Engineer: The target is a bacterial protein containing a DUF924 domain, and the sequence may cover only that domain.

Target sequence: MSQVDEILTFWFGQPNTAEYGKQRAFWFTKSAEFDREVRERFLSDYEQAAAHQLDAWQEAPRSCLALILLLDQMPRNIFRGTPQAFATDAAALAAAQHAVAQGFDRELLNVQRWFIYLPFEHSENLEHQRQCVELFASLKDDPESASAIDYAQRHLAVIERFGRFPHRNKILNRESTPEEIEFLKQPGSSF

Starting minibinder, 65 residues: SEEEDLARVEYLLEELEKVFEPLKELMQKEELTEQEREDLEYYMEQMKKIDREIEDIAYKNNIFN

This is the structural model for those sequences.
């Protein structure tokens, strides 16, 4: 099994199984054991991706998705609670922009498209946030994507209001403004 | 606990699949009967309730950072 196939099978399940193409519970829950498994299995692949040794993976839909997962999602498990969790967000976004420009997202499963678009959602740049909302809106006819569409709109609203994600301030050693302090008291301020 | 949250989200995703199936069928139709419109509203509301509970668990765990 290729590196690409290992990453995609881990994240989405095996093709021709009941879980394939559906939401996975571990996407929505926090687990120290799951984080350790991601680190054990994929830290070396992440390091290769971060060092630009896997840039050729951008040339096809499935390999580009795997590259994006390594750069955007897996660091959030491996480096949870530290600035390193966000360190390759710009590289993930570049790969995601390429995937969208090539139409690769439209060759993937609906739930896989979410992960092509998440790097846009993770950007503190207003234009990327607007792009994210438009990209997720293309899934409007898929009821399984309704919550993902809503999350994109909520992320945009936060960047419109503050120009950044206040929930990252502590991790990034950024001082919160009084308005951000008040916002952080609300349920859902860290999504 | 992390185990309880995982088990709950797994259960909620299974319940959500039962809602998606009739939703997809209704959304494919060009026109709906009055009963089918009521069914669509019912399943949309069930989807929103389930999605909201998953979101509440996710916020508690901060996984959308």
């Amino acid at each position: 099994m290729s590196q690409v196939d290992e990453i995609l099978t881990f994240w989405f399940g095996q093709p021709n199984t009941a879980e394939y193409g559906k939401q996975r519970a571990f996407w929505f829950t926090k687990s120290a054991e799951f984080d350790r498994e991601v680190r054990e299995r994929f830290l070396s692949d992440y390091e290769q991706a971060a060092a630009h040794q896997l840039d050729a993976w951008q040339e096809a839909p499935r390999s580009c998705l795997a590259l994006i997962l390594l750069l955007d999602q897996m660091p959030r498990n491996i480096f949870r609670g530290t600035p390193q969790a966000f360190a390759t967000d710009a590289a993930a976004l570049a790969a995601a922009q390429h995937a969208v420009a090539q139409g690769f997202d439209r060759e993937l499963l609906n739930v896989q498209r979410w992960f092509i678009y998440l790097p846009f959602e993770h950007s503190e740049n207003l234009e990327h946030q607007r792009q994210c909302v438009e990209l997720f809106a293309s899934l409007k006819d898929d009821p399984e994507s309704a919550s993902a569409i809503d999350y994109a709109q909520r992320h945009l609203a936060v960047i419109e209001r503050f120009g950044r994600f206040p929930h990252r301030n502590k991790i990034l050693n950024r001082e919160s403004t009084p308005e951000e302090i008040e916002f952080l008291k609300q349920p859902g301020s860290s999504f | 606990s992390e185990e309880e949250d995982l088990a709950r989200v797994e259960y909620l995703l299974e319940e959500l699949e039962k809602v998606f199936e009739p939703l997809k069928e209704l959304m494919q139709k060009e026109e709906l009967t009055e009963q089918e419109r009521e069914d669509l509203e019912y399943y949309m509301e069930q989807m929103k309730k389930i999605d909201r509970e998953i979101e509440d668990i996710a916020y508690k765990n901060n996984i959308f950072n």

Where does the binder sit?

Analyst: Its two helices lie across target residues K22 to A32 and D141 to R154, while its C-terminal end reaches target R76, H167 and the loop around S190. All structures and outcomes here are computed predictions, not assay measurements. Each variant edits the parent sequence, meaning the best binder so far.

Engineer: Take E2→V with Y59→I. Binder E2 rests on target K30 and S31 and hydrogen-bonds to the A32 backbone, while Y59 lies against target G188 and F191.

Analyst: This variant is predicted to bind far worse, with no reliable placement on the target. Valine cannot make the side-chain hydrogen bond and isoleucine lacks the ring, so either could be responsible.

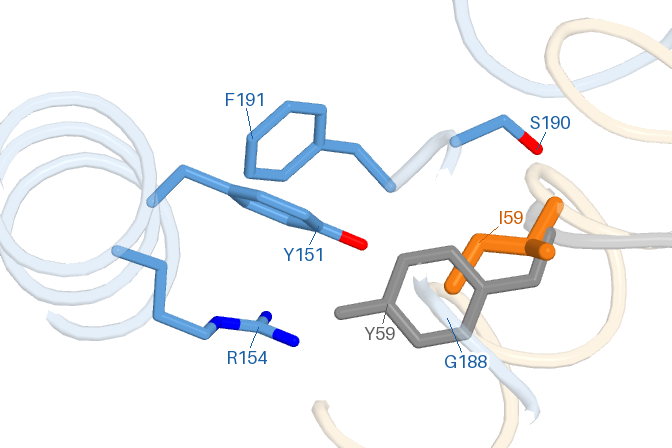
Y59→I laid onto the parent's pose near target Y151, G188, S190 and F191, with the old side chain gray, the new one orange and target residues blue. Each close-up shows one of several predicted models, with close polar atoms joined by dashes; some don't hold up in repeat predictions, and the text doesn't count them.

Engineer: What about E17→K with F20→M? E17 touches target K22 and sits near the like-charged E144, and F20 covers target P143 and E144.

Analyst: Expect a much weaker binder. K17 finds no lasting contact, and although M20 keeps the same partners, binder N65 loses its hydrogen bond to target H167. Reversing the charge may simply trade repulsion from E144 for repulsion from K22.

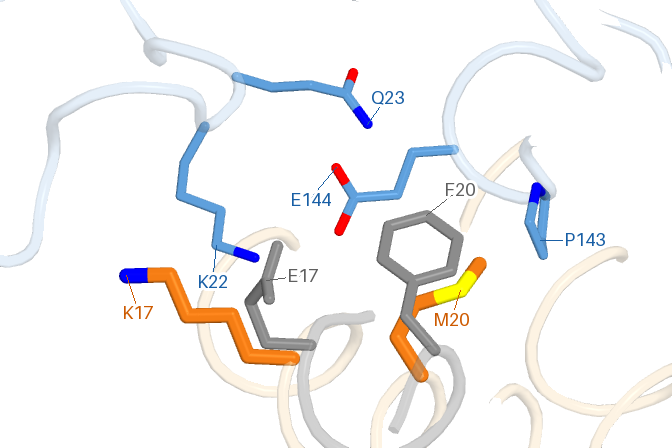
F20→M and E17→K beside target K22, Q23, P143 and E144.

Engineer: And L16→M with M47→W? L16 only grazes target Q23, while M47 sits on target P143 and A146.

Analyst: The pair is computed to be highly unfavorable, and the binding position becomes uncertain. Tryptophan may be too bulky here, though L16→M could also disturb the binder's own packing.

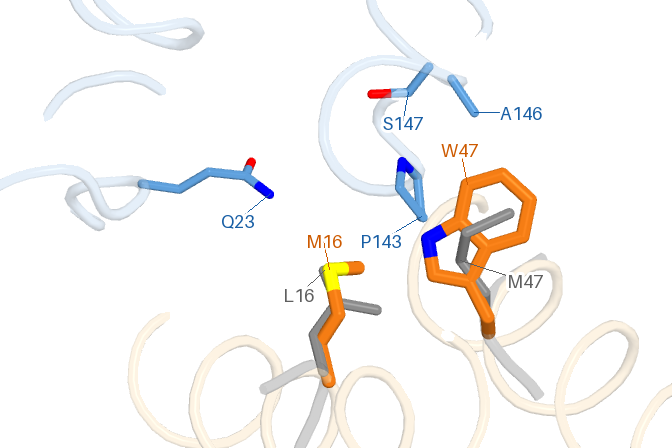
M47→W and L16→M with target Q23, P143, A146 and S147.

Engineer: Suppose E2→W comes with N62→Y. E2 has its contacts along target K30 to A32, and N62 hydrogen-bonds to target S190.

Analyst: Predicted binding is far worse, again without a dependable pose. Both edits replace a hydrogen-bonding side chain with a large ring, plausibly loosening both ends of the binder.

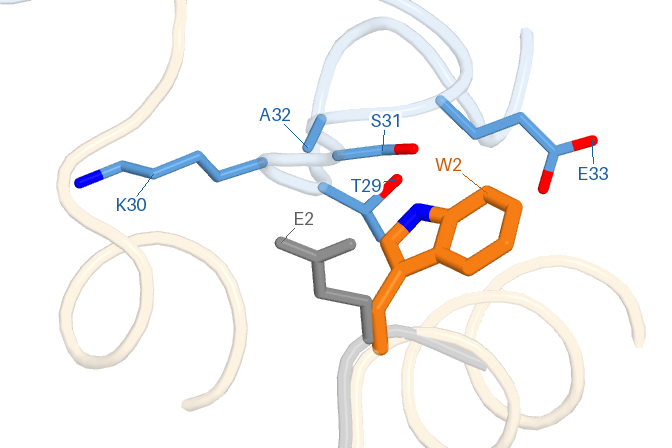
E2→W next to target K30, S31 and A32.

Engineer: How about L6→Y and E55→M? L6 touches target A25. E55 lies on target Y151 and forms a salt bridge with R154, but is also close to the acidic D150.

Analyst: This one is predicted to bind better and becomes the parent sequence. Y6 reaches target F26 as well as A25, and M55 nestles against target F28 and Y151. Wider nonpolar contact and relief from D150 probably outweigh the lost salt bridge, though neither edit can take sole credit.

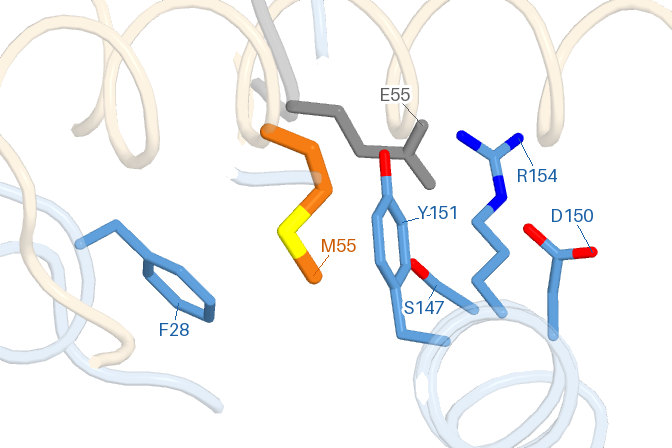
E55→M among target F28, S147, D150, Y151 and R154.

Engineer: On that parent, consider E2→R with F20→M. E2 still bonds to the target A32 backbone, and F20 still covers target P143 and E144.

Analyst: It is expected to be a far weaker binder. R2 stays against K30 and S31 but lacks the hydrogen bond, and it puts a positive charge beside that lysine. M20 keeps its partners, yet binder K24 no longer packs against P143 and E144. Either edit could account for the drop.

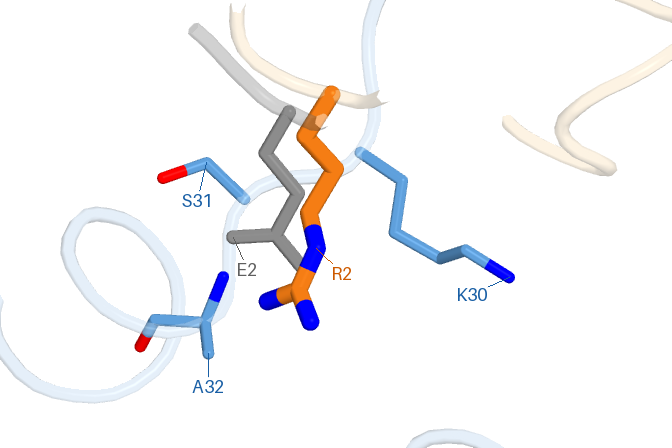
E2→R alongside target K30, S31 and A32.

Engineer: What happens with V9→A and I57→F? V9 fits among target A25, F28 and T29, whereas I57 just brushes F28.

Analyst: The edits are computed to be strongly unfavorable, leaving no trustworthy pose. Alanine may leave a gap where valine fits, or the new ring may crowd F28.

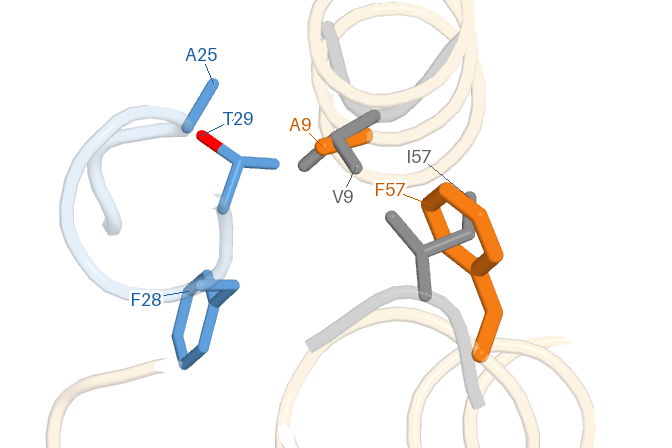
V9→A and I57→F around target A25, F28 and T29.

Engineer: Now M47→R and N65→Q. M47 contacts target P143 and A146, and N65 touches and hydrogen-bonds to target H167.

Analyst: A stronger binder is expected, so both edits join the parent sequence. R47 keeps only A146. Q65 gives up the H167 hydrogen bond but packs against target F86 and H167, with its backbone bonded to target R76, as in the starting design. Glutamine's extra reach may help, and arginine may suit the acidic neighborhood, but their shares are unknown.

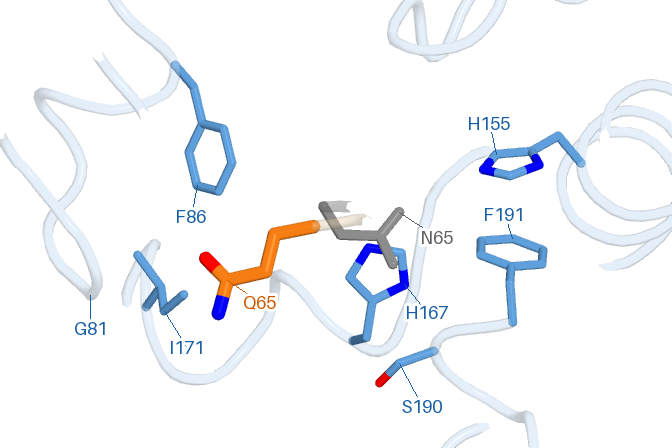
N65→Q near target F86, H155, H167 and I171.

Engineer: What of Y59→V with I63→S? Y59 now spans target Y151, G188, S190 and F191, and I63 lies along target F28, T29 and K30.

Analyst: Predicted binding is about the same, and the parent stays. V59 retains G188 and F191, while S63 touches F28 and hydrogen-bonds to the T29 backbone, perhaps offsetting the lost packing. A ring at 59 looks dispensable, which casts suspicion on E2→V in the earlier pairing with Y59→I.

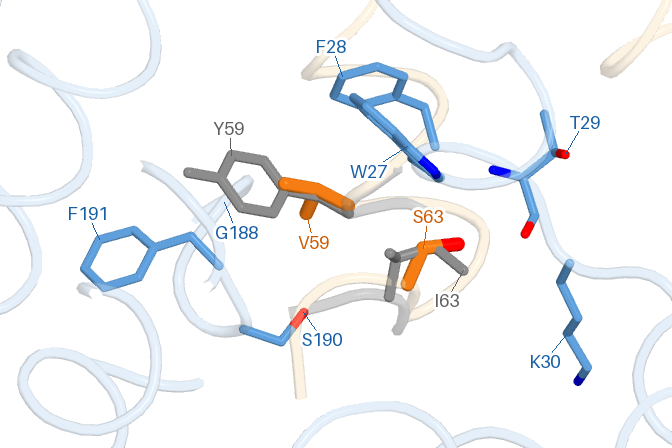
Y59→V and I63→S with target F28, T29, K30, G188 and F191.

Engineer: Then M27→F with Y59→F? M27 leans on target D141 and P143, and Y59 has that same broad patch.

Analyst: The computed effect is roughly neutral, so neither edit is kept. F27 adds target D142, while F59 lets go of G188. The tyrosine hydroxyl seems to matter little, unless the two edits cancel.

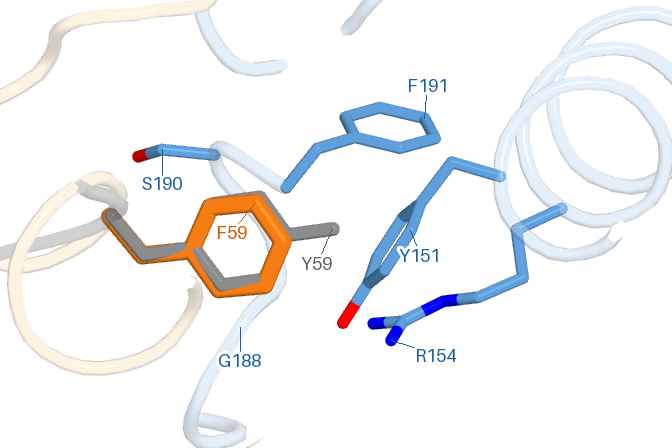
Y59→F facing target Y151, G188, S190 and F191.

Engineer: Consider V9→I and E17→L. V9 sits among target A25, F28 and T29, and E17 lies against target K22, near E144.

Analyst: That combination is predicted to bind much worse. Both new residues keep their packing partners, but distant binder Q65 loses target F86. The larger isoleucine might shift the binder, or E17's charge might matter beside K22; the contacts don't settle it.

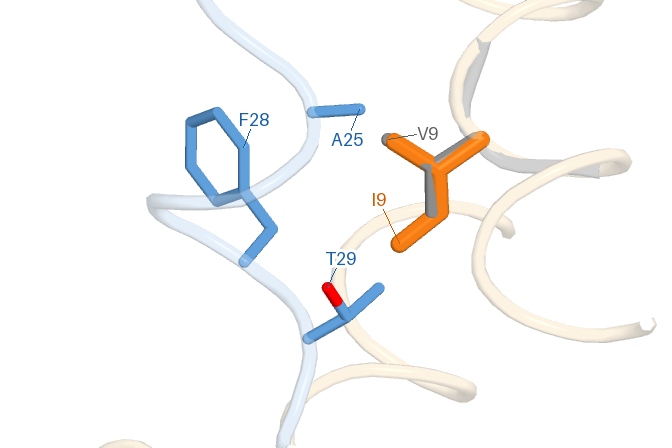
V9→I against target A25, F28 and T29.

Engineer: And V9→L with F64→L? V9 occupies the same niche, and F64 only skims target H155, H167, S190 and F191.

Analyst: Here the prediction is a far weaker binder. L9 keeps valine's partners, and L64 barely reaches target Y151. Binder Q65 gains a backbone hydrogen bond to target R168 but again loses F86. Position 9 may be sensitive to size, though removing the F64 ring could also unsettle the tail.

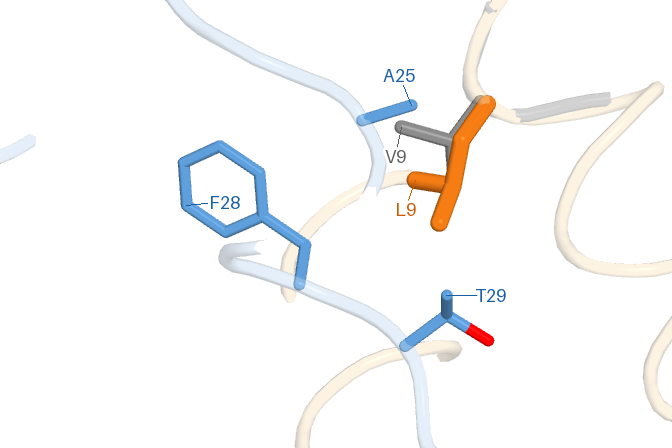
V9→L with target A25, F28 and T29.

Engineer: How do F20→I and N62→F fare? F20 rests on target P143 and E144, and N62 now makes only glancing contact with target R80 and S190.

Analyst: They are predicted to bind about as well as the parent, which is retained. Both keep the old contacts. Binder E17 gains a salt bridge with target K22 as binder K24 loses its own with target E144, possibly an even trade. Apparently position 20 need not be aromatic, and 62 can accept a ring.

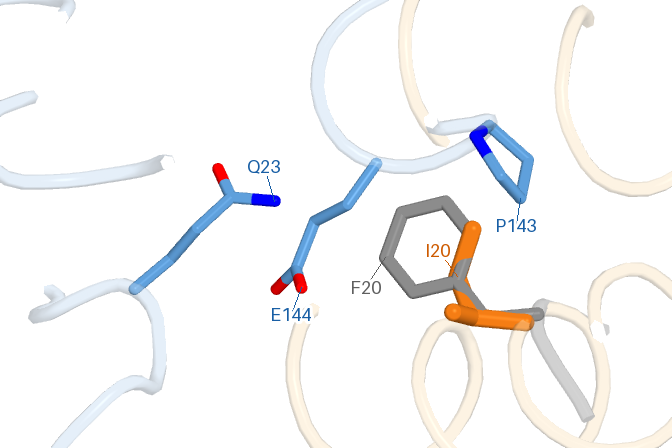
F20→I beside target Q23, P143 and E144.

Engineer: What about I54→Q and Q65→Y? I54 presses on target F28, and Q65 touches target F86 and H167, with its backbone bonded to R76.

Analyst: The variant is computed to be unfavorable. Q54 stays on F28 and adds a hydrogen bond to target Q23. Y65 bonds to the R76 backbone and contacts R76, F86 and I171, but leaves H167. Binder V9 also loses F28, so poorer nonpolar cover of that ring may outweigh the additions.

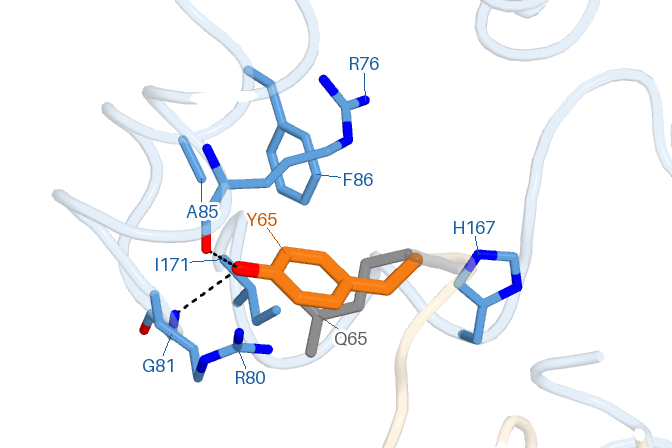
Q65→Y among target R76, F86, H167 and I171.

Engineer: Take L13→D with D51→L. L13 lies across target Q23, R24 and A25, and D51 meets target S147.

Analyst: Binding is predicted to be far worse, and no convincing pose emerges. Burying a charge in leucine's place is a likely cost, although losing the polar side chain beside S147 may contribute.

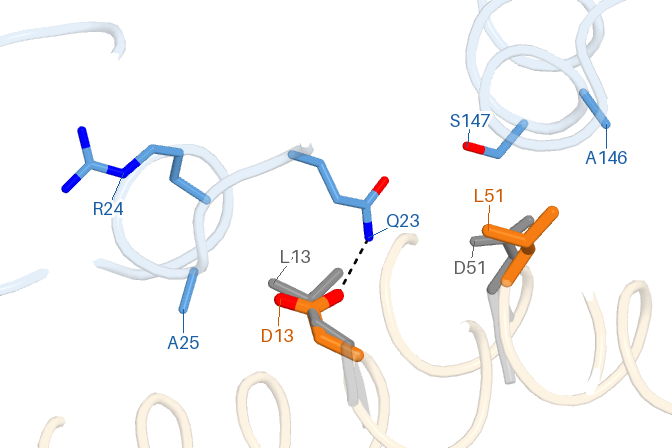
L13→D and D51→L with target Q23, R24, A25, A146 and S147.

Engineer: And L23→M with R52→Y? Binder L23 touches target P143, while R52 has no consistent target contact.

Analyst: A weaker binder is expected. M23 keeps P143, Y52 just grazes target R154, and binder M27 loses target D141. Those small shifts don't clearly explain the result.

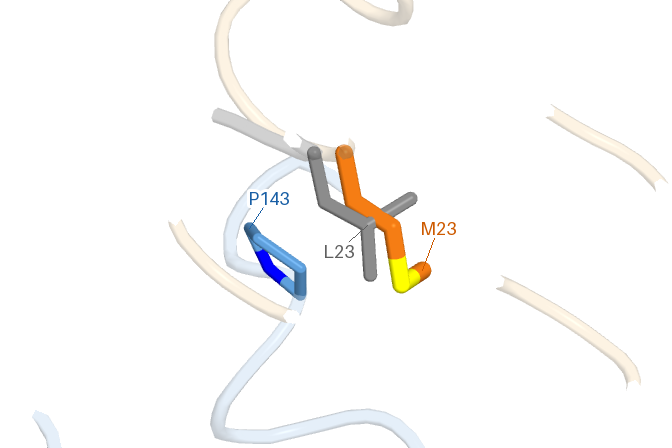
L23→M next to target P143.

Engineer: Which design comes out best overall?

Analyst: The one carrying L6→Y, E55→M, M47→R and N65→Q. It is predicted to bind far better than the start, with a confidently modelled interface.

Final sequence: SEEEDYARVEYLLEELEKVFEPLKELMQKEELTEQEREDLEYYMEQRKKIDREIMDIAYKNNIFQ

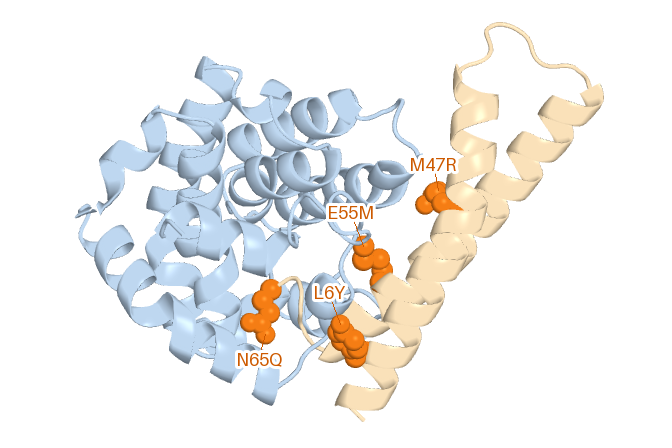
The final complex, with the target pale blue, the binder pale orange and side chains that differ from the start as orange spheres.

Engineer: So what does this target want from a binder?

Analyst: The predictions favor nonpolar cover over target A25, F26, F28 and Y151, supplied by binder Y6, V9, L13, I54 and M55. They also favor hydrophobic side chains at 20, 23 and 27 around target P143, glutamate at 2 for the target A32 backbone, and arginine at 47 together with glutamine at 65, which reaches target F86 and H167. Positions 27, 59, 62 and 63 appear more forgiving.

They argue against replacing E2 or E17, resizing V9, putting a charge at 13, making 54 polar, or using methionine at 20 or tryptophan at 47. Every edit comes paired with another, so these preferences for individual positions remain inferences.